Client: The target is a Gp49-like PF05973 family protein from Selenomonas, possibly just one domain: MNPVYEILMTEEVDDYIASLDEHAMTNKEAKQQLKRLYYQLELLEQLGTRAPKKICRYLRDDLWELRPGDDRIIFFVWQNGTIVLLHTFSKKSQKTPVQEIRTALRKKQQWEKDFSSR

The starting nanobody, numbered sequentially like the target, is: QVQLQESGGGLVQAGGSLRLSCAASGRTGNPLTMGWFRQAPGKEREFVAAIQRILGGTYDADSVKGRFAISRDNAKNTVYLQMNSLKPEDTAVYYCAAAGRLSGPTLEEQYAYWGQGTQVTVSS

Here is the predicted structure of the unmutated complex.
Amino acid sequence: MNPVYEILMTEEVDDYIASLDEHAMTNKEAKQQLKRLYYQLELLEQLGTRAPKKICRYLRDDLWELRPGDDRIIFFVWQNGTIVLLHTFSKKSQKTPVQEIRTALRKKQQWEKDFSSR
Amino acid sequence: QVQLQESGGGLVQAGGSLRLSCAASGRTGNPLTMGWFRQAPGKEREFVAAIQRILGGTYDADSVKGRFAISRDNAKNTVYLQMNSLKPEDTAVYYCAAAGRLSGPTLEEQYAYWGQGTQVTVSS
Repeated sequence: MNPVYEILMTEEVDDYIASLDEHAMTNKEAKQQLKRLYYQLELLEQLGTRAPKKICRYLRDDLWELRPGDDRIIFFVWQNGTIVLLHTFSKKSQKTPVQEIRTALRKKQQWEKDFSSR
Repeated sequence: QVQLQESGGGLVQAGGSLRLSCAASGRTGNPLTMGWFRQAPGKEREFVAAIQRILGGTYDADSVKGRFAISRDNAKNTVYLQMNSLKPEDTAVYYCAAAGRLSGPTLEEQYAYWGQGTQVTVSS
């Protein structure tokens, strides 16, 4: 495999991106957030978890977070160079709340059950 | 795992129009990039059009620019290729493709998921 990753996402993250894309048509801040997310996703597809720490940070339990502006996207590296974006939330503090990590972990487990290719 | 199903192909007279649809299914989320490629008999598969869900970017091959338009309906998880002013040289099998990648949207090798194709035949 080349060092390039595939990026998949849950319905929640898909909805987040779709909402941002829709708002970007008429809202400058949404458009800038979308451009920031685009840049970070390009880095993620090229580097995976080796992306700069300002963009990509390890949490725990094989969970990582992407840091587009004031939003966060929790992800994990699934099999064969695939990254799965699990859960998104708006930052309220420097620390990722335990509740968000627990939610992401539940979604990781559900993903692995639904797409069990071992 | 993303599954792609094309529809809307068929036989049409030159100058006519067709609309191809590509429904993406599965619980793996929507691909970042979706595109259309086509392969005429005896020719290599070639890029036609692509759309990215982020920044709303669309890409068209020079041979179809101004005649074909790609669009996306996120609610239906479906991508469309509106084909107008069709010519006999547009006759080909049209393939829907998808990638969890933003780089190289015109490059066949960047797409991980492919439909089985739908035939478009343009008669003179």

Consultant: Everything I say about structures and binding comes from computed predictions rather than measurements.

Client: The first mutant combines R27T in CDR1 with L55F in CDR2. R27 rests against target F115, and L55 against target L34, K35 and Y38. What's the predicted effect on binding?

Consultant: Strongly negative, with no reliable pose. Phenylalanine may be too bulky against that helix, but either edit could be responsible. The starting design remains the parent, which is the best design so far and the base for each mutant.

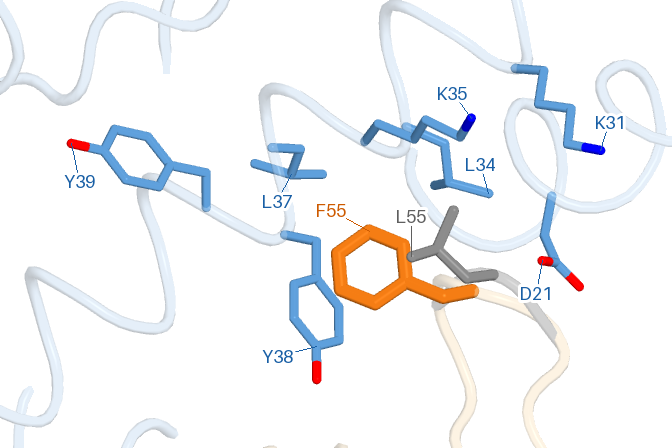
L55F overlaid on the parent's pose near target L34, K35 and Y38, with the old side chain gray, the new one orange and target residues blue. Throughout, dashed lines are the polar contacts of just the one model drawn; the text goes by what most predictions agree on, which may be fewer bonds.

Client: Take R27S with T28K in CDR1. Both original residues touch target F115, and T28 also meets target W111 and hydrogen-bonds to M9, backbone to backbone. Stronger binder, weaker binder or no change?

Consultant: A much weaker binder, as modelled. Neither new residue keeps a consistent contact. Binder G29 loses its backbone bond to target M9, and binder R53 leaves target I17. The pair seems to unseat CDR1 from the target's strand.

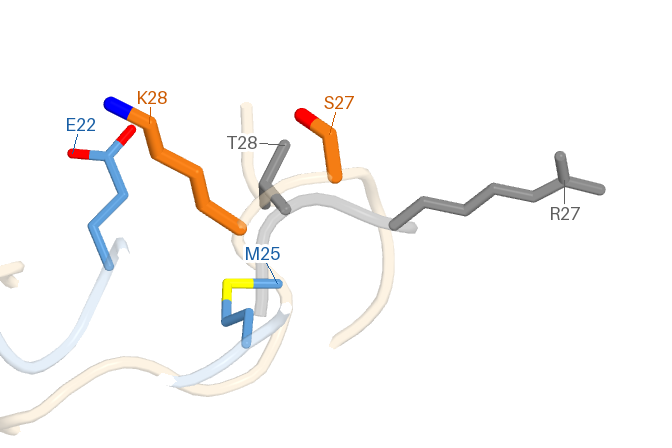
R27S and T28K near target E22 and M25, with the parent overlaid on the mutant's pose.

Client: Q52 in CDR2 only grazes target Y38. Is Q52N likely to make the binder stickier?

Consultant: Yes, it's predicted to be stickier, and this mutant becomes the parent. N52 still just brushes Y38, while framework N74 gains a hydrogen bond to target D21. The shorter side chain may let the nanobody settle differently, an indirect benefit.

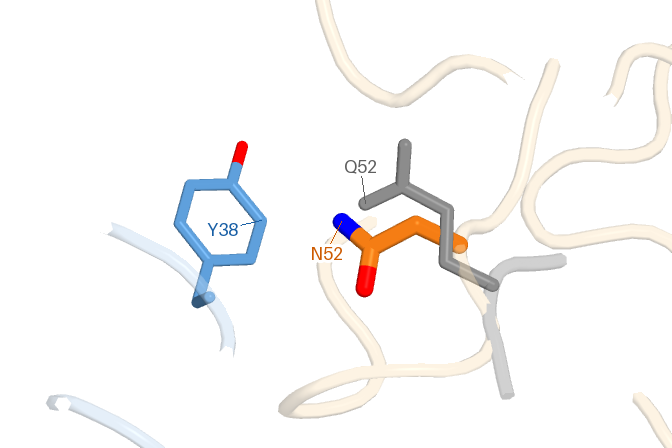
Q52N beside target Y38.

Client: N30 in CDR1 lies against target D14, hydrogen-bonding through both backbone and side chain. Is binding lost with N30H?

Consultant: No, predicted binding is about the same, so the parent stays. Histidine keeps the backbone bond and the packing but drops the side-chain bond, which suggests that bond contributes little.

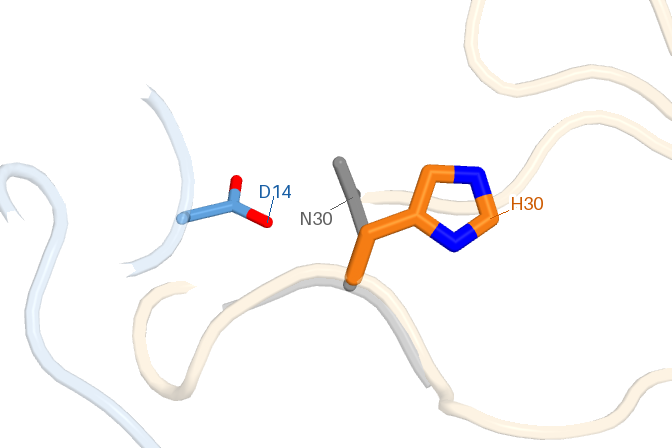
N30H beside target D14.

Client: L32 in CDR1 contacts target I7, and N52 skims target Y38. Is L32R with N52V a neutral change?

Consultant: No, it's predicted to be very detrimental, and no dependable pose emerges. A charge against hydrophobic I7 is a plausible cause, though valine's part can't be separated out.

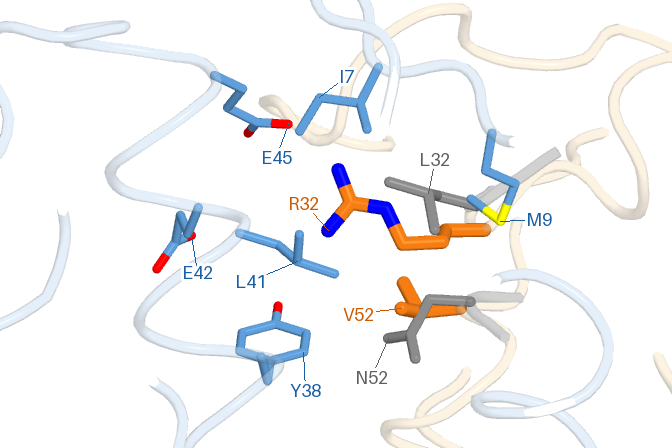
L32R and N52V overlaid on the parent's pose near target I7, M9 and Y38.

Client: I54 in CDR2 nestles against target L34, Y38 and L41. What does I54H do to binding?

Consultant: The predicted effect is strongly negative. Histidine retains only Y38. Binder L102 picks up target E42, but binder L55 loses target K35, and binder T28 loses its backbone bond to target M9. A flat, polar ring probably fits this oily patch poorly.

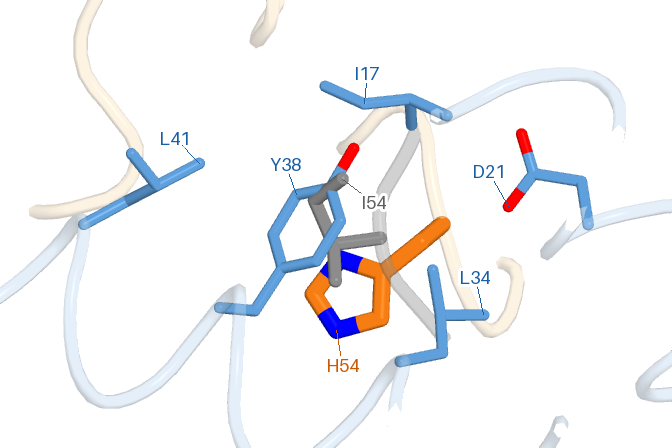
I54H among target I17, L34, Y38 and L41.

Client: Consider L55P with L102Y in CDR3. L55 touches target L34, K35 and Y38, while L102 touches Y38 and bonds to target E45 through its backbone. Stronger, weaker or unchanged?

Consultant: Far weaker in the prediction, without a trustworthy pose. Proline could distort CDR2 and tyrosine could crowd Y38. Either might be enough.

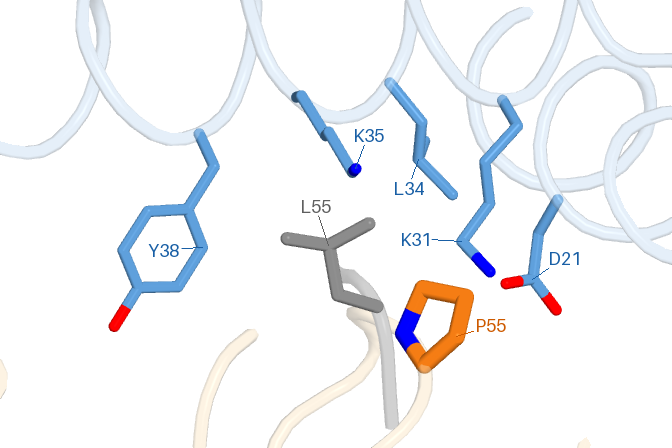
L55P overlaid on the parent's pose near target L34, K35 and Y38.

Client: Y113 in CDR3 packs against target E6 and hydrogen-bonds to it. Is Y113E likely to be stickier?

Consultant: No, it's expected to be much less sticky, and the complex can't be modelled with confidence. Glutamate removes the ring and its hydrogen-bond donor, and its negative charge probably repels E6.

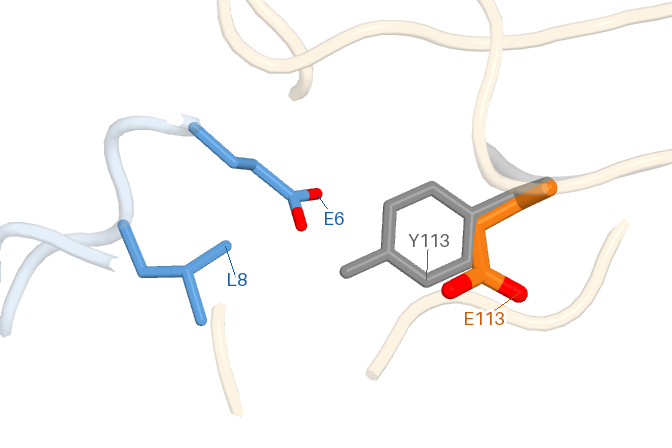
Y113E overlaid on the parent's pose near target E6 and L8.

Client: Back at I54, which contacts target L34, Y38 and L41, is binding lost with I54W?

Consultant: Yes, predicted binding declines sharply, leaving no convincing pose. Tryptophan is hydrophobic but probably too large for the space, so shape appears to matter too.

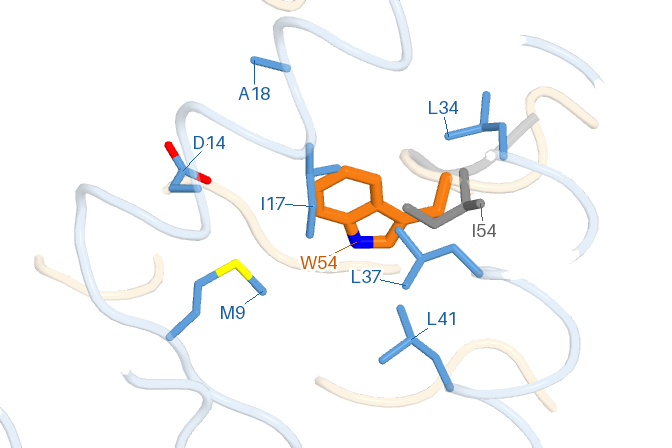
I54W overlaid on the parent's pose near target I17, L34 and L41.

Client: I54T puts a smaller residue against that same target patch of L34, Y38 and L41. Is that neutral?

Consultant: No, it's computed to be highly detrimental, again with an uncertain pose. Threonine is branched like isoleucine, but shorter and polar. Together, the edits here suggest a need for a medium-sized, nonpolar side chain.

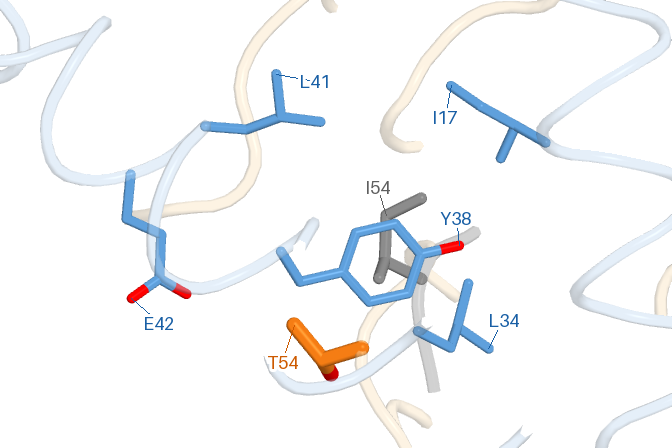
I54T near target I17, L34, Y38 and L41.

Client: Now N52D with R101A in CDR3. N52 brushes target Y38, and R101 only grazes target V4, Y5, E6 and E45. What's the effect on binding?

Consultant: Positive in the prediction, so both edits enter the parent. D52 still hardly meets Y38, but A101 packs against target P3, and binder Q1 reaches target F115. Binder T28 gives up its contact with target L8 and its backbone bond to M9. Trimming a loosely engaged arginine may let CDR3 sit closer, though neither edit can take sole credit.

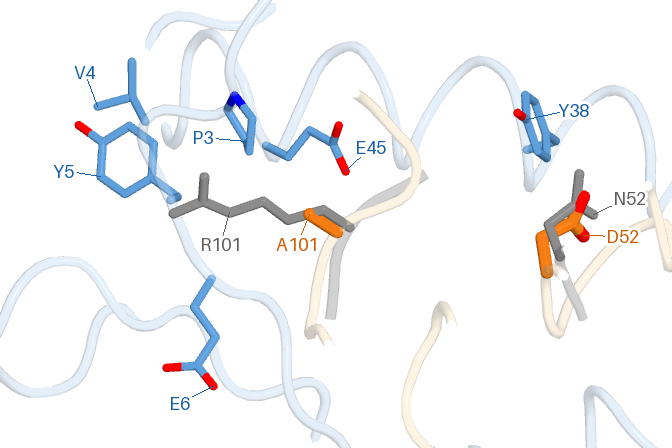
N52D and R101A near target P3, E6, Y38 and E45.

Client: R53 in CDR2 forms a salt bridge with target D14, bonds to its backbone and touches target I17. Is R53I stronger, weaker or unchanged?

Consultant: Much weaker, by prediction. Isoleucine finds no lasting contact and the pose shifts. Binder R27 loses its salt bridge to target D114, and binder G29 its backbone bond to target M9. Leaving D14 without a positive partner probably loosens the whole arrangement.

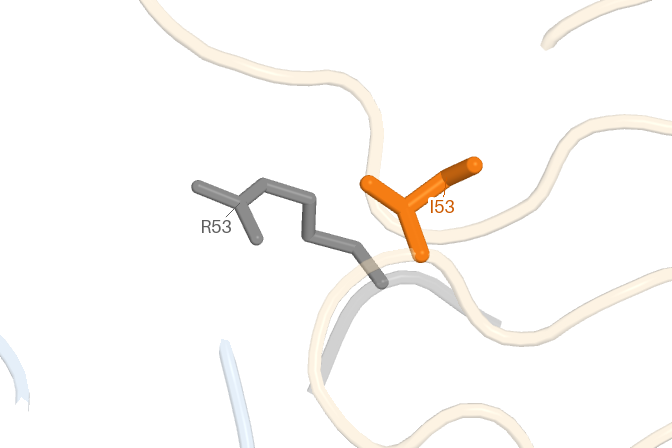
R53I with the parent overlaid on the mutant's pose and no target residue near enough to draw.

Client: In CDR3, L102 lies against target Y38, and both L102 and S103 hydrogen-bond to target E45. Is L102Y with S103R likely to be stickier?

Consultant: No, likely far less sticky, with no credible modelled pose. Arginine could complement E45's charge, but the larger residues may disrupt the close approach those bonds need. L102Y appears in both this setback and an earlier one, though never alone.

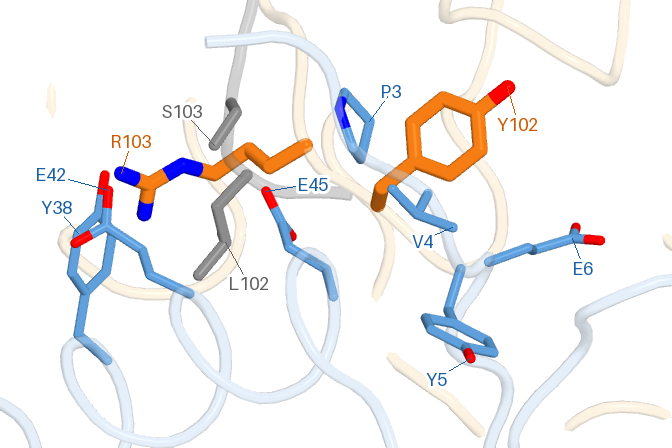
L102Y and S103R overlaid on the parent's pose near target Y38, E42 and E45.

Client: L55 covers target L34, K35 and Y38. Is binding lost with L55A?

Consultant: Yes, modelled binding falls steeply. Alanine only skims target D21 and L34, and binder Q1 leaves target F115. This isolated edit suggests that leucine's reach across the helix matters.

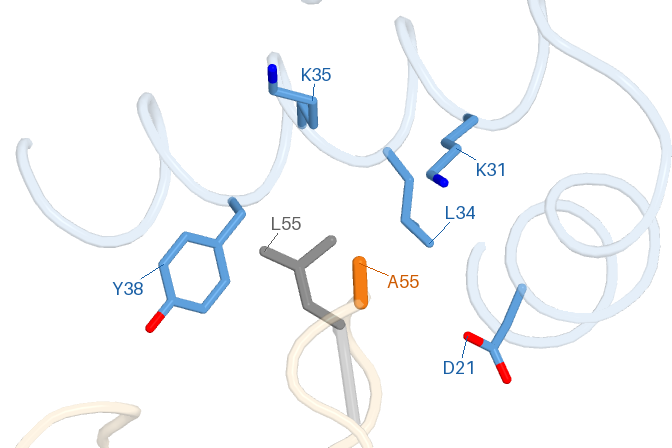
L55A near target D21, L34, K35 and Y38.

Client: R27 touches target F115 and forms a salt bridge with D114, while G29 in CDR1 pairs with target M9's backbone. Is R27V with G29N neutral?

Consultant: No, the prediction is much worse. Neither replacement holds a contact. Binder N30 loses its backbone bond to target D14, and binder Q110 leaves target N2. The missing charge, the loss of glycine's flexibility, or both could explain it.

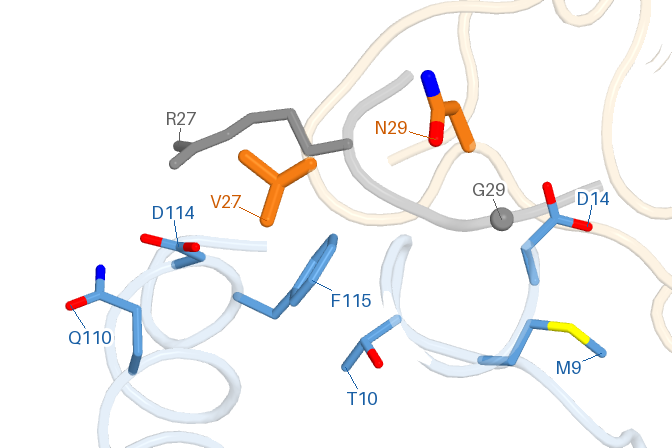
R27V and G29N near target M9, D14, D114 and F115.

Client: N30 hydrogen-bonds to target D14, while R53 forms a salt bridge with it and touches target I17. What's the effect of N30S with R53G?

Consultant: Strongly negative as computed, with no secure pose. As with R53I, D14 loses its positive partner, and neither small replacement is likely to compensate.

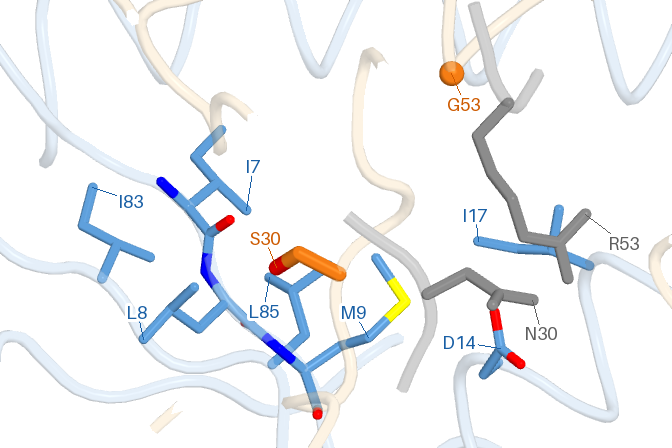
N30S and R53G overlaid on the parent's pose near target M9, D14 and I17.

Client: D52 grazes target Y38, and Y113 packs and hydrogen-bonds with target E6. Which bin does D52Y with Y113K go in: stronger, weaker or no change?

Consultant: Predicted to be far weaker, and the pose is unreliable. Lysine's favorable charge for E6 isn't enough in this pair. Losing Y113's ring or adding bulk at position 52 could be the cause.

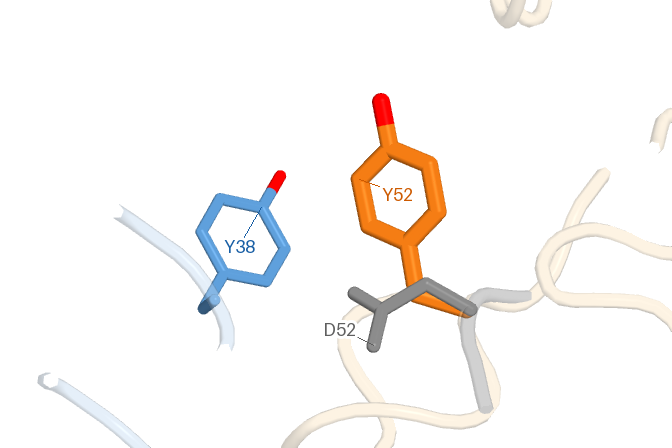
D52Y overlaid on the parent's pose beside target Y38.

Client: N30 hydrogen-bonds to target D14, and R53 supplies the salt bridge to D14 and contact with target I17. Is N30R with R53M likely to be stickier?

Consultant: Yes, it's predicted to be stickier, and both edits are kept. R30 takes over the salt bridge, retains the backbone bond and packs against target M9, D14 and I17. M53 has no consistent contact. Binder D52 now packs against target Y38 and binder L102 reaches target L41, although binder I54 loses target L34. The edits aren't tested separately, but D14 seems to need an arginine that can come from either loop, which would explain the earlier setbacks at R53.

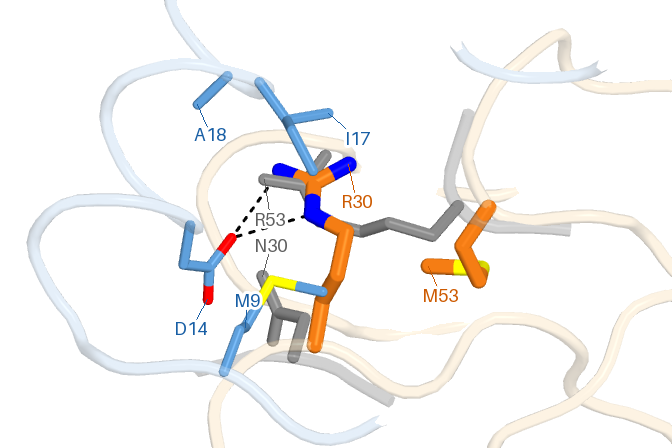
N30R and R53M near target M9, D14, I17 and A18.

Client: Which design is best overall?

Consultant: That last mutant, which carries N30R, Q52D, R53M and R101A relative to the start. It has a confidently modelled interface and far better predicted binding. Its sequence is: QVQLQESGGGLVQAGGSLRLSCAASGRTGRPLTMGWFRQAPGKEREFVAAIDMILGGTYDADSVKGRFAISRDNAKNTVYLQMNSLKPEDTAVYYCAAAGALSGPTLEEQYAYWGQGTQVTVSS

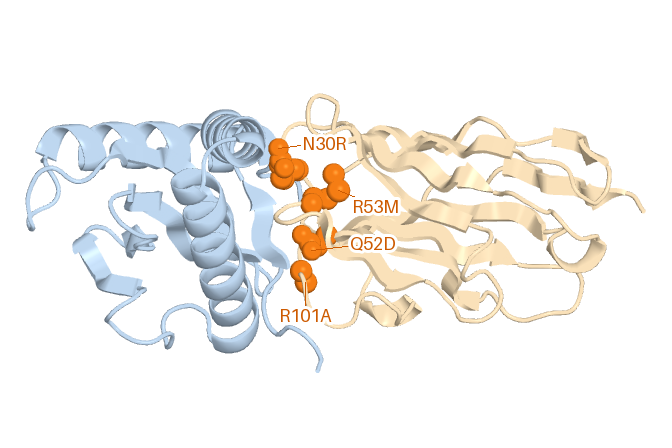
The final complex, with the target pale blue, the binder pale orange and side chains that differ from the start as orange spheres.

Client: What does this target want from a binder?

Consultant: The predictions favor an arginine facing target D14, best placed here at binder position 30. They also favor medium-sized aliphatic side chains on the helical patch around target I17, L34, Y38 and L41, supplied by binder I54, L55 and L102. Single edits support I54 and L55 most directly.

Along the target's strand, the favored design pairs binder T28 and G29 with M9's backbone and binder G100 with I7's, while binder L32 covers I7 and Y113 offers a ring and hydroxyl to E6. At the edges, binder R27 meets target D114 and F115, and binder S103 bonds to target E45 and Q46, though these binder residues are only changed in pairs. Short side chains appear to suit binder positions 52 and 101.

The predictions argue against leaving target D14 without a positive partner, placing an acid opposite target E6, making binder position 54 polar or bulky, shrinking L55, or disturbing CDR1's fit along the strand.